How can a small helical protein hold on to a surface where a few hydrophobic side chains lie scattered among amides, charges and exposed loop backbone? This site on N-acylneuraminate cytidylyltransferase poses that problem: a binder must cover the oily patches while compensating the polar groups for the water they lose.

Target sequence: MKNIAIIPARGGSKRLPDKNILLLNGIPMIAYSIMYAQQNPEIIDAIFVSTDDEKIKEIAIKYGAKVIDRPTAISGDFEPTVSALKHCLEVINDKKIENVILLQPTNPLRPENLLKEAFDIYQNKSCDSLFTVTRNQHKFGKIINDKFVPFNYEIGQRSQDLEPIYFENGLLYISKTAAVLKETIITKNAFPFEVNHPFSTVDIDTQEDFDYAEYLLKKSKK

Starting minibinder, 66 residues: MSRRERARLVAQAYTAALNAYLFRVEEIREEAGGDEEKYQAAYAELQERFEQEHQGLQNQIADIRQ

In silico complex, binder last:
């Protein structure tokens, strides 16, 4: 067991109750991440769901994931994701595990070949982690003392002349086991893997995000 | 055939099954033409067939991982 997928999924959600088990085209949202891992058995040797919720546990087992019961002490709203990953590694206690693949349940939509392409680069680069990013073309600034202060551009600059900026899209994280045990998902030498696909804009936290995910699935059938 | 090749073939079948399911969801919505009862009946049948196919694929993956 060399590469494992971990899907951290708490039962509590304030903005969208039970969001991890809501049906997206008849399939529980968390199941999309589990099935994505199942679609990549050449890379992922085992699939673990970290949860404190019995309904999520039942779904995880139904879709072929192993379950790690998440202690109440690390199930709080403000606990970082890496705490769940580190706990999983400690419970599994298998020194053969070299890489942790984080599949967030709130990013149910992933391009089919994303993991294959990203893992190939991760293996061939001198890095201890990889994470996915998407280009943003907006002009950004801060508001300081009622004044707009440009962050990434000069006022009047054309959008096509901007230096590219990117955001962390949440679709995929790959980290060395050693980095996760040191409580780090994104290392200083992380490789930023660019995703150019509409699915990378989906990060579900509200009903509006969920509705958009359904729209993208419908549109992809055209 | 090798364990790795079997895993690749089952993964391809899994991907095809999920894609076919998602494609069929949109087809039955179009075929229902706004008739919600017709849509829900076709959708329930589609879900039952997918669950059976999915369980079969999971069993094959479990056999490969033994």
């Amino acid at each position: 067991m060399k590469n494992i997928a971990i899907i951290p999924a708490r039962g509590g959600s304030k903005r969208l109750p039970d969001k991890n088990i809501l049906l997206l085209n008849g399939i529980p949202m968390i199941a999309y991440s589990i099935m994505y891992a199942q679609q990549n058995p050449e890379i992922i040797d085992a699939i673990f769901v970290s949860t404190d919720d019995e309904k999520i546990k039942e779904i995880a087992i139904k879709y072929g994931a192993k379950v790690i019961d998440r202690p109440t002490a690390i199930s709080g709203d403000f606990e970082p994701t890496v705490s769940a990953l580190k706990h999983c590694l400690e419970v599994i206690n298998d020194k053969k595990i070299e890489n942790v693949i984080l599949l967030q349940p709130t990013n149910p939509l992933r391009p089919e070949n994303l993991l294959k392409e990203a893992f190939d680069i991760y293996q061939n680069k001198s890095c201890d982690s990889l994470f996915t990013v998407t280009r943003n073309q907006h002009k950004f600034g801060k508001i300081i003392n009622d004044k707009f202060v440009p962050f990434n551009y000069e006022i009047g600059q054309r959008s096509q002349d901007l230096e590219p900026i990117y955001f962390e899209n949440g679709l995929l994280y790959i980290s060395k086991t050693a980095a996760v045990l040191k409580e780090t998902i994104i290392t200083k030498n992380a490789f930023p893997f660019e995703v150019n696909h509409p699915f990378s804009t989906v990060d579900i936290d509200t009903q509006e995000d969920f509705d958009y995910a359904e729209y993208l699935l419908k549109k992809s059938k055209k | 055939m090798s364990r790795r090749e079997r895993a690749r073939l089952v993964a391809q079948a899994y991907t095809a099954a999920l894609n076919a399911y998602l494609f069929r969801v949109e087809e039955i919505r179009e075929e229902a033409g706004g008739d919600e009862e017709k849509y829900q009946a076709a959708y329930a049948e589609l879900q039952e067939r997918f669950e059976q196919e999915h369980q079969g694929l999971q069993n094959q993956i479990a056999d490969i991982r033994q």

All structures and outcomes here are computed predictions, untested by experiment. Each step makes a substitution in the reference, the best design so far, which at first is the starting sequence.

## Step 1: A11G

Ala11, on the binder's first helix, rests against the target's Gln39 and Pro41. Swap in A11G and the design ends up a far stronger predicted binder.

Gly11 only grazes the target, but the second helix gains contacts: Phe50 with target Met35, Ile61 with Pro41, and His54 through a hydrogen bond to Gln38. Removing the methyl probably lets both helices settle more snugly. A11G is carried forward.

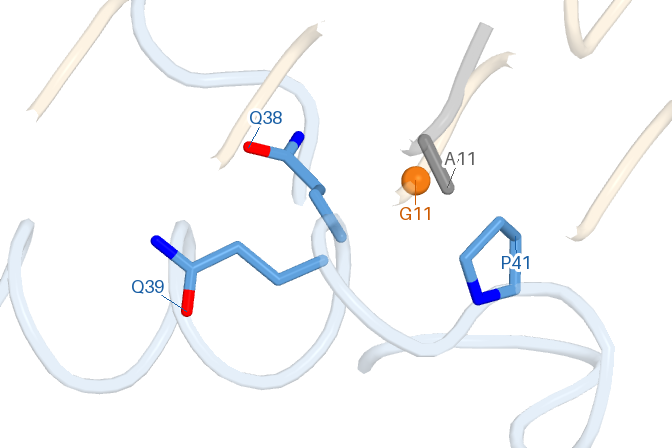
A11G beside Gln38, Gln39 and Pro41, with the old side chain in gray, the new in orange and target residues in blue. Each close-up shows one of several predicted models, with close polar atoms joined by dashes; the description keeps to bonds found in a majority of the models.

## Step 2: Y21I

The binder is altered by Y21I, replacing a tyrosine that lies against target Ile27 and hydrogen-bonds to the Asn25 backbone. Its predicted grip is greatly loosened.

Ile21 still meets Ile27 but cannot make the hydrogen bond, which suggests that this loop needs tyrosine's reach and hydroxyl as well as hydrophobic contact.

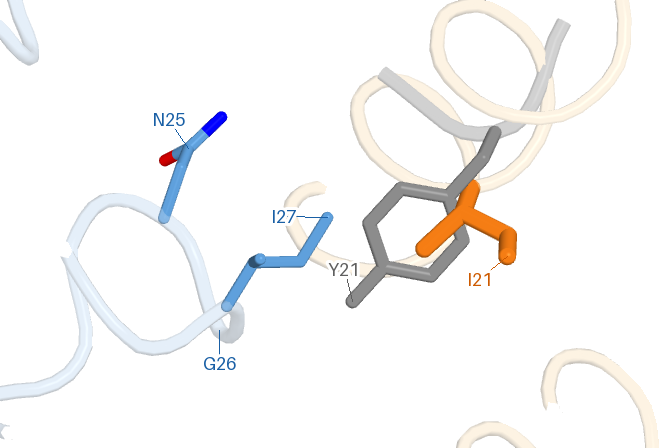
Y21I beside target Asn25, Gly26 and Ile27.

## Step 3: Q58W

Gln58, on the second helix, hydrogen-bonds to the backbone of target Tyr63. When Q58W is introduced into the reference, predicted binding is sharply weakened.

Trp58 lies against target Gln38 and Ile47 instead. The bulky ring apparently cannot make up for leaving a backbone group without its polar partner.

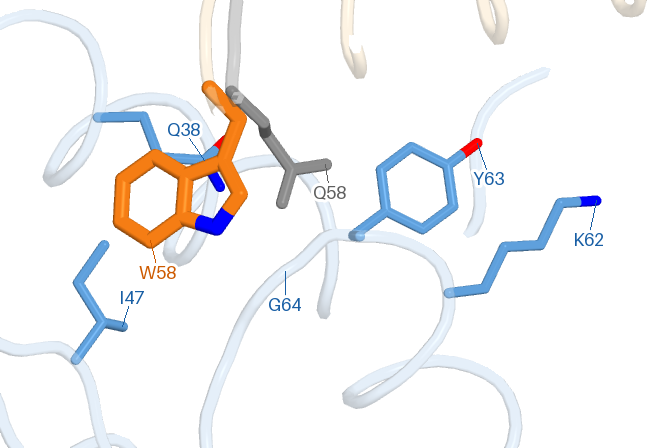
Q58W among target Gln38, Ile47, Lys62, Tyr63 and Gly64.

## Step 4: Y14F

Tyr14, on the first helix, sits against target Gln38 and Gln39. Relative to the reference, Y14F is predicted to bind far better.

Phe14 keeps the same neighbors, while binder Gln58 gains hydrogen bonds to the backbone of target Lys62 and Gly64. The tyrosine hydroxyl has no hydrogen bond to the target, so removing it may avoid the cost of partly burying an unpaired polar group. Y14F joins the reference.

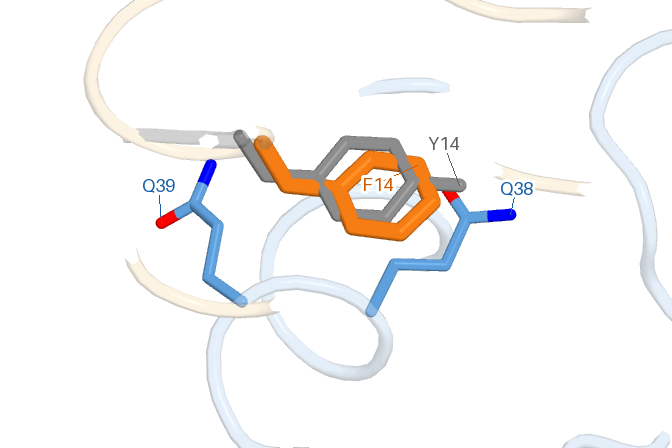
Y14F next to target Gln38 and Gln39.

## Step 5: Q55D

Gln55, on the second helix, only brushes target Lys62. Swap in Q55D and the design is expected to bind much like the reference.

Asp55 finds no lasting partner. A negative charge near a lysine may look attractive, but this one seems too peripheral to matter. Gln55 stays.

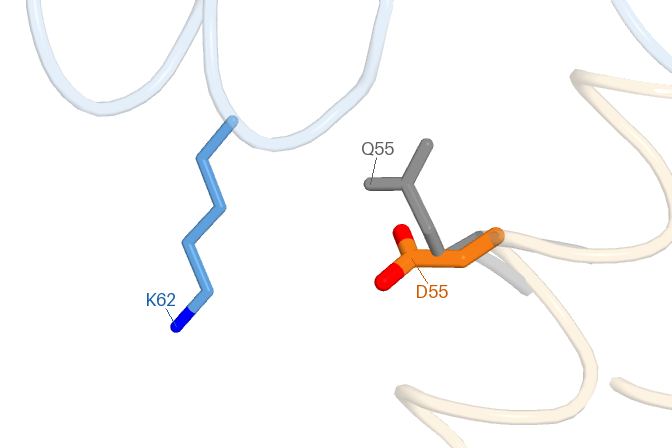
Q55D with target Lys62.

## Step 6: G11K

The binder is altered by G11K, where glycine lightly touches target Gln38, Gln39 and Pro41. Its modelled grip is drastically loosened.

No reliable bound arrangement emerges, so the lysine's contacts cannot be described. A plausible inference is that a long, charged side chain has no room where the helix passes so close to the target.

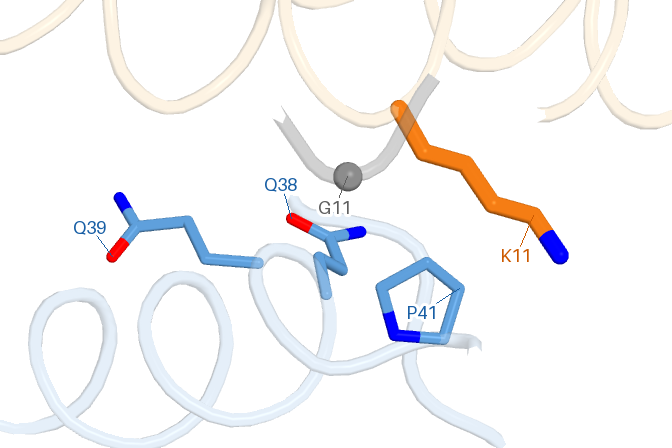
G11K with target Gln38, Gln39 and Pro41.

## Step 7: H54N

His54, on the second helix, nestles against target Met35 and Tyr63 and hydrogen-bonds to Gln38 and the Tyr63 backbone. When H54N is introduced, predicted binding is weakened.

Asn54 makes only glancing contact with these residues. Although it can form hydrogen bonds, it is probably too small to fill the space the ring occupies.

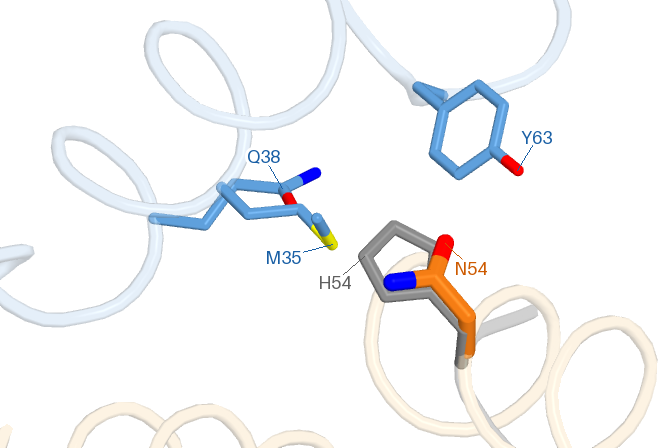
H54N among target Met35, Gln38 and Tyr63.

## Step 8: N19Y

Asn19, on the first helix, skims target Glu112 and Lys221. Relative to the reference, N19Y is predicted to bind about the same.

Tyr19 hardly reaches Glu112. An aromatic ring presumably adds little without a surface to lie on, and Asn19 is retained.

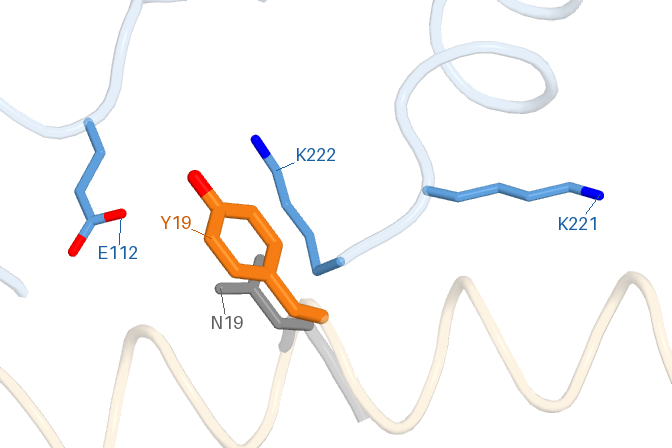
N19Y with target Glu112, Lys221 and Lys222.

## Step 9: R4N

Arg4, near the start of the first helix, has only marginal contact with target Glu42. Swap in R4N and computed binding ends up about where it was.

Asn4 is similarly loose beside Glu42, suggesting that the positive charge contributes little here. The reference keeps Arg4.

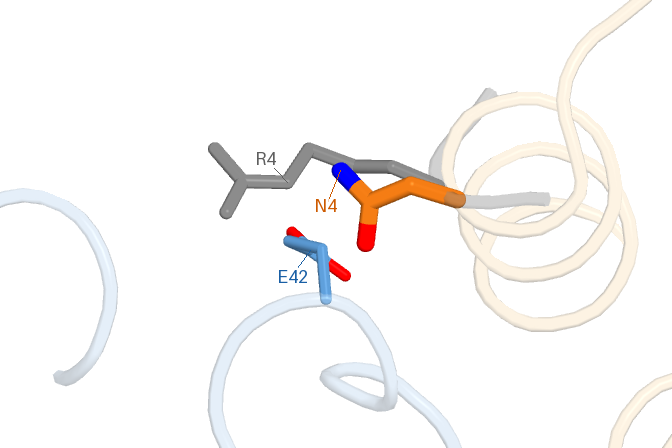
R4N near target Glu42.

## Step 10: R65T

The binder is altered by R65T at the end of the second helix, where arginine leans on target Asp45 and hydrogen-bonds to the backbone of Pro41, Ile44 and Asp45. Its predicted grip is loosened.

Thr65 has no persistent contact with the target. Arginine carries hydrogen-bond donors on a long arm, well suited to a loop's carbonyls, and threonine probably cannot span the gap.

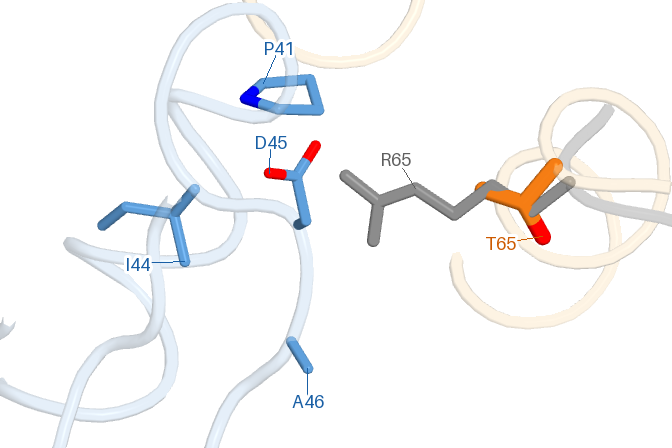
R65T with target Pro41, Ile44, Asp45 and Ala46.

## Step 11: H54Y

Binder His54 bridges target Met35, Gln38 and Tyr63. When H54Y is introduced, predicted binding is left essentially unchanged.

Tyr54 preserves the packing against Met35 and Tyr63 and the bond to the Tyr63 backbone, but not the bond to Gln38. Read alongside asparagine, this suggests that a ring filling the space matters more than the Gln38 bond. His54 remains.

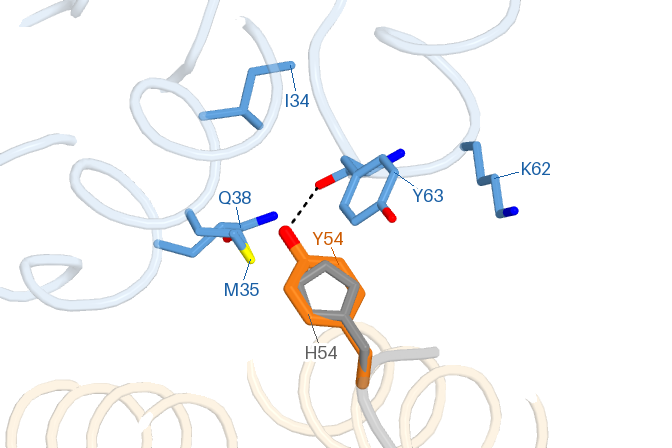
H54Y among target Ile34, Met35, Gln38, Lys62 and Tyr63.

## Step 12: A7S

Ala7, on the first helix, sets its methyl against target Pro41. Relative to the reference, A7S is predicted to bind far worse.

Ser7 still touches Pro41, so the contacts do not explain the loss. One possibility is that the hydroxyl gives up water and gets nothing back from the nonpolar proline ring.

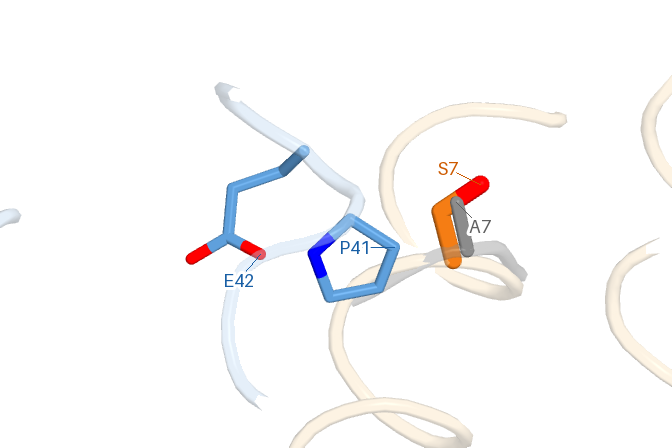
A7S beside target Pro41 and Glu42.

## Step 13: Y43M

Tyr43, on the binder's second helix, hydrogen-bonds to the backbone of target Asn25 and Gly26. Swap in Y43M and the design ends up a stronger predicted binder.

Met43 gives up those bonds and scarcely meets the loop. On the first helix, however, Val25 now contacts target Asn25 and Arg29 hydrogen-bonds to it. The flexible methionine may leave room for that helix to engage the loop. Y43M is carried forward.

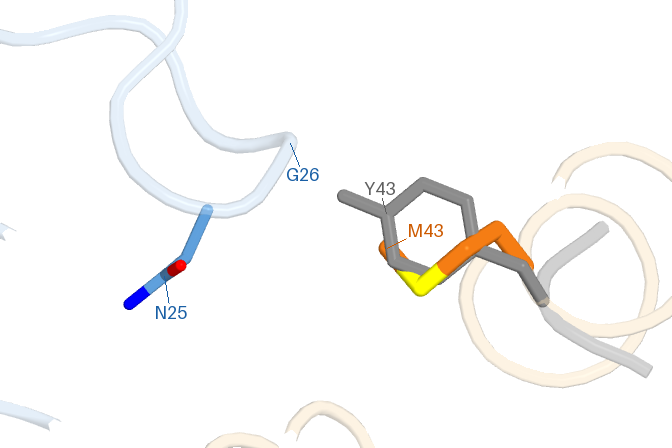
Y43M near target Asn25 and Gly26.

## Step 14: R4H

The binder is altered by R4H. In the current reference, Arg4 lies along target Glu42, hydrogen-bonds to its backbone and forms a salt bridge with Asp45. The substitution keeps the predicted grip about as it was.

His4 retains only the packing against Glu42. As with asparagine, losing arginine costs little, perhaps because water competes for polar contacts at this edge. Arg4 stays.

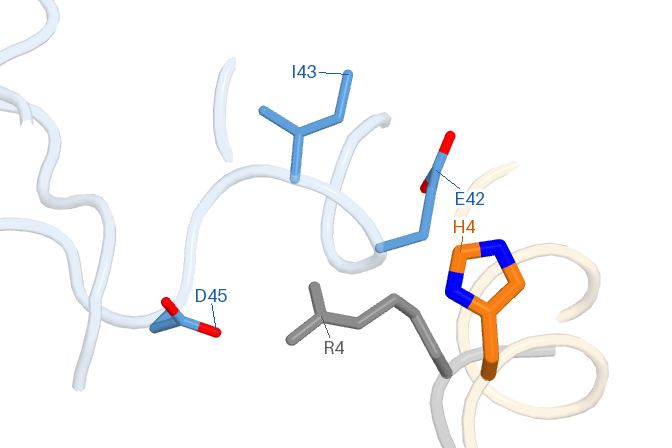
R4H with target Glu42, Ile43 and Asp45.

## Step 15: G11T

Binder Gly11 sits just within reach of target Gln38, Gln39 and Pro41. When G11T is introduced, predicted binding is weakened.

Thr11 presses on Gln39 and hydrogen-bonds to its backbone. Along the helix, Ala7, Val10 and Phe14 gain contacts, but Arg8, Thr15 and Leu18 lose theirs with target Glu42, Gln39 and Met35, respectively. A side chain here seems to displace the helix, with the new bond perhaps softening the penalty.

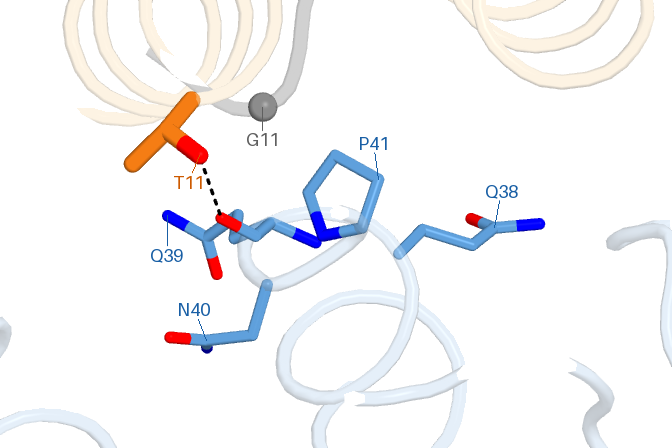
G11T beside target Gln38, Gln39, Asn40 and Pro41.

## Step 16: E26D

Glu26, on the first helix, rests against target Lys218. Relative to the reference, E26D is expected to bind about equally well.

Asp26 keeps both the charge and the contact, so the difference in length appears unimportant. Glu26 is retained.

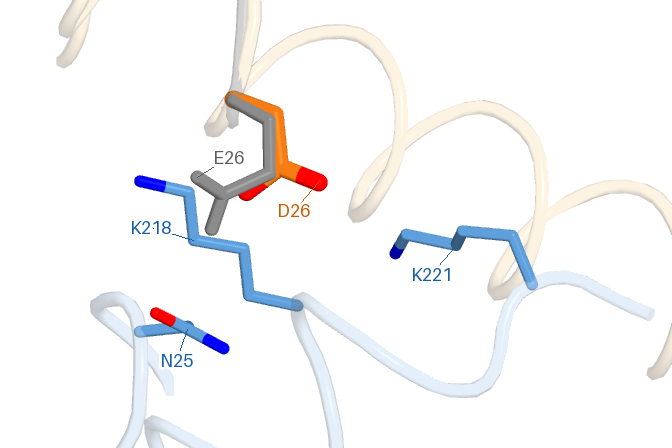
E26D with target Asn25, Lys218 and Lys221.

## What the target wants

The best design of the series is A11G+Y14F+Y43M, predicted to bind far better than the start, with a confidently modelled interface.

Its sequence: MSRRERARLVGQAFTAALNAYLFRVEEIREEAGGDEEKYQAAMAELQERFEQEHQGLQNQIADIRQ

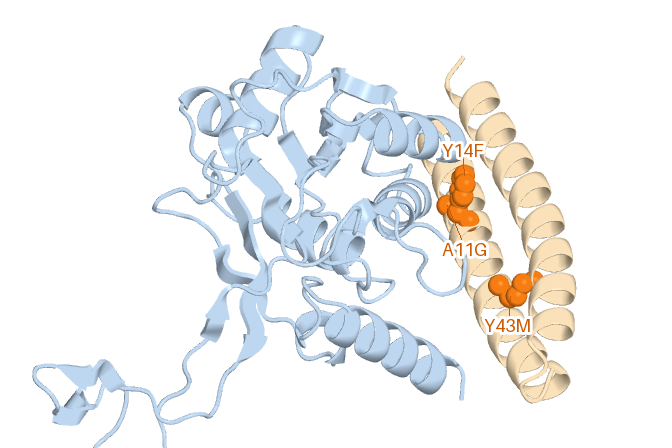
The whole complex, with the target in pale blue, the binder in pale orange and the A11G+Y14F+Y43M positions as orange spheres.

Along the first helix, the predictions favor a close, largely nonpolar fit over target Gln38, Gln39 and Pro41: alanine at binder position 7, glycine at 11 and phenylalanine at 14. On the second helix, they favor a ring at 54, histidine or tyrosine, against target Met35 and Tyr63.

Where the target exposes backbone, they favor long hydrogen-bonding side chains, namely binder Tyr21, Gln58 and Arg65. Position 43 is the exception, where methionine outperforms a hydrogen-bonded tyrosine. Positions 4, 19, 26 and 55 tolerate the substitutions tried.

For predicted affinity, the things to avoid are added bulk at 11, a hydroxyl at 7 or 14, tryptophan at 58, and shorter side chains at 21, 54 or 65.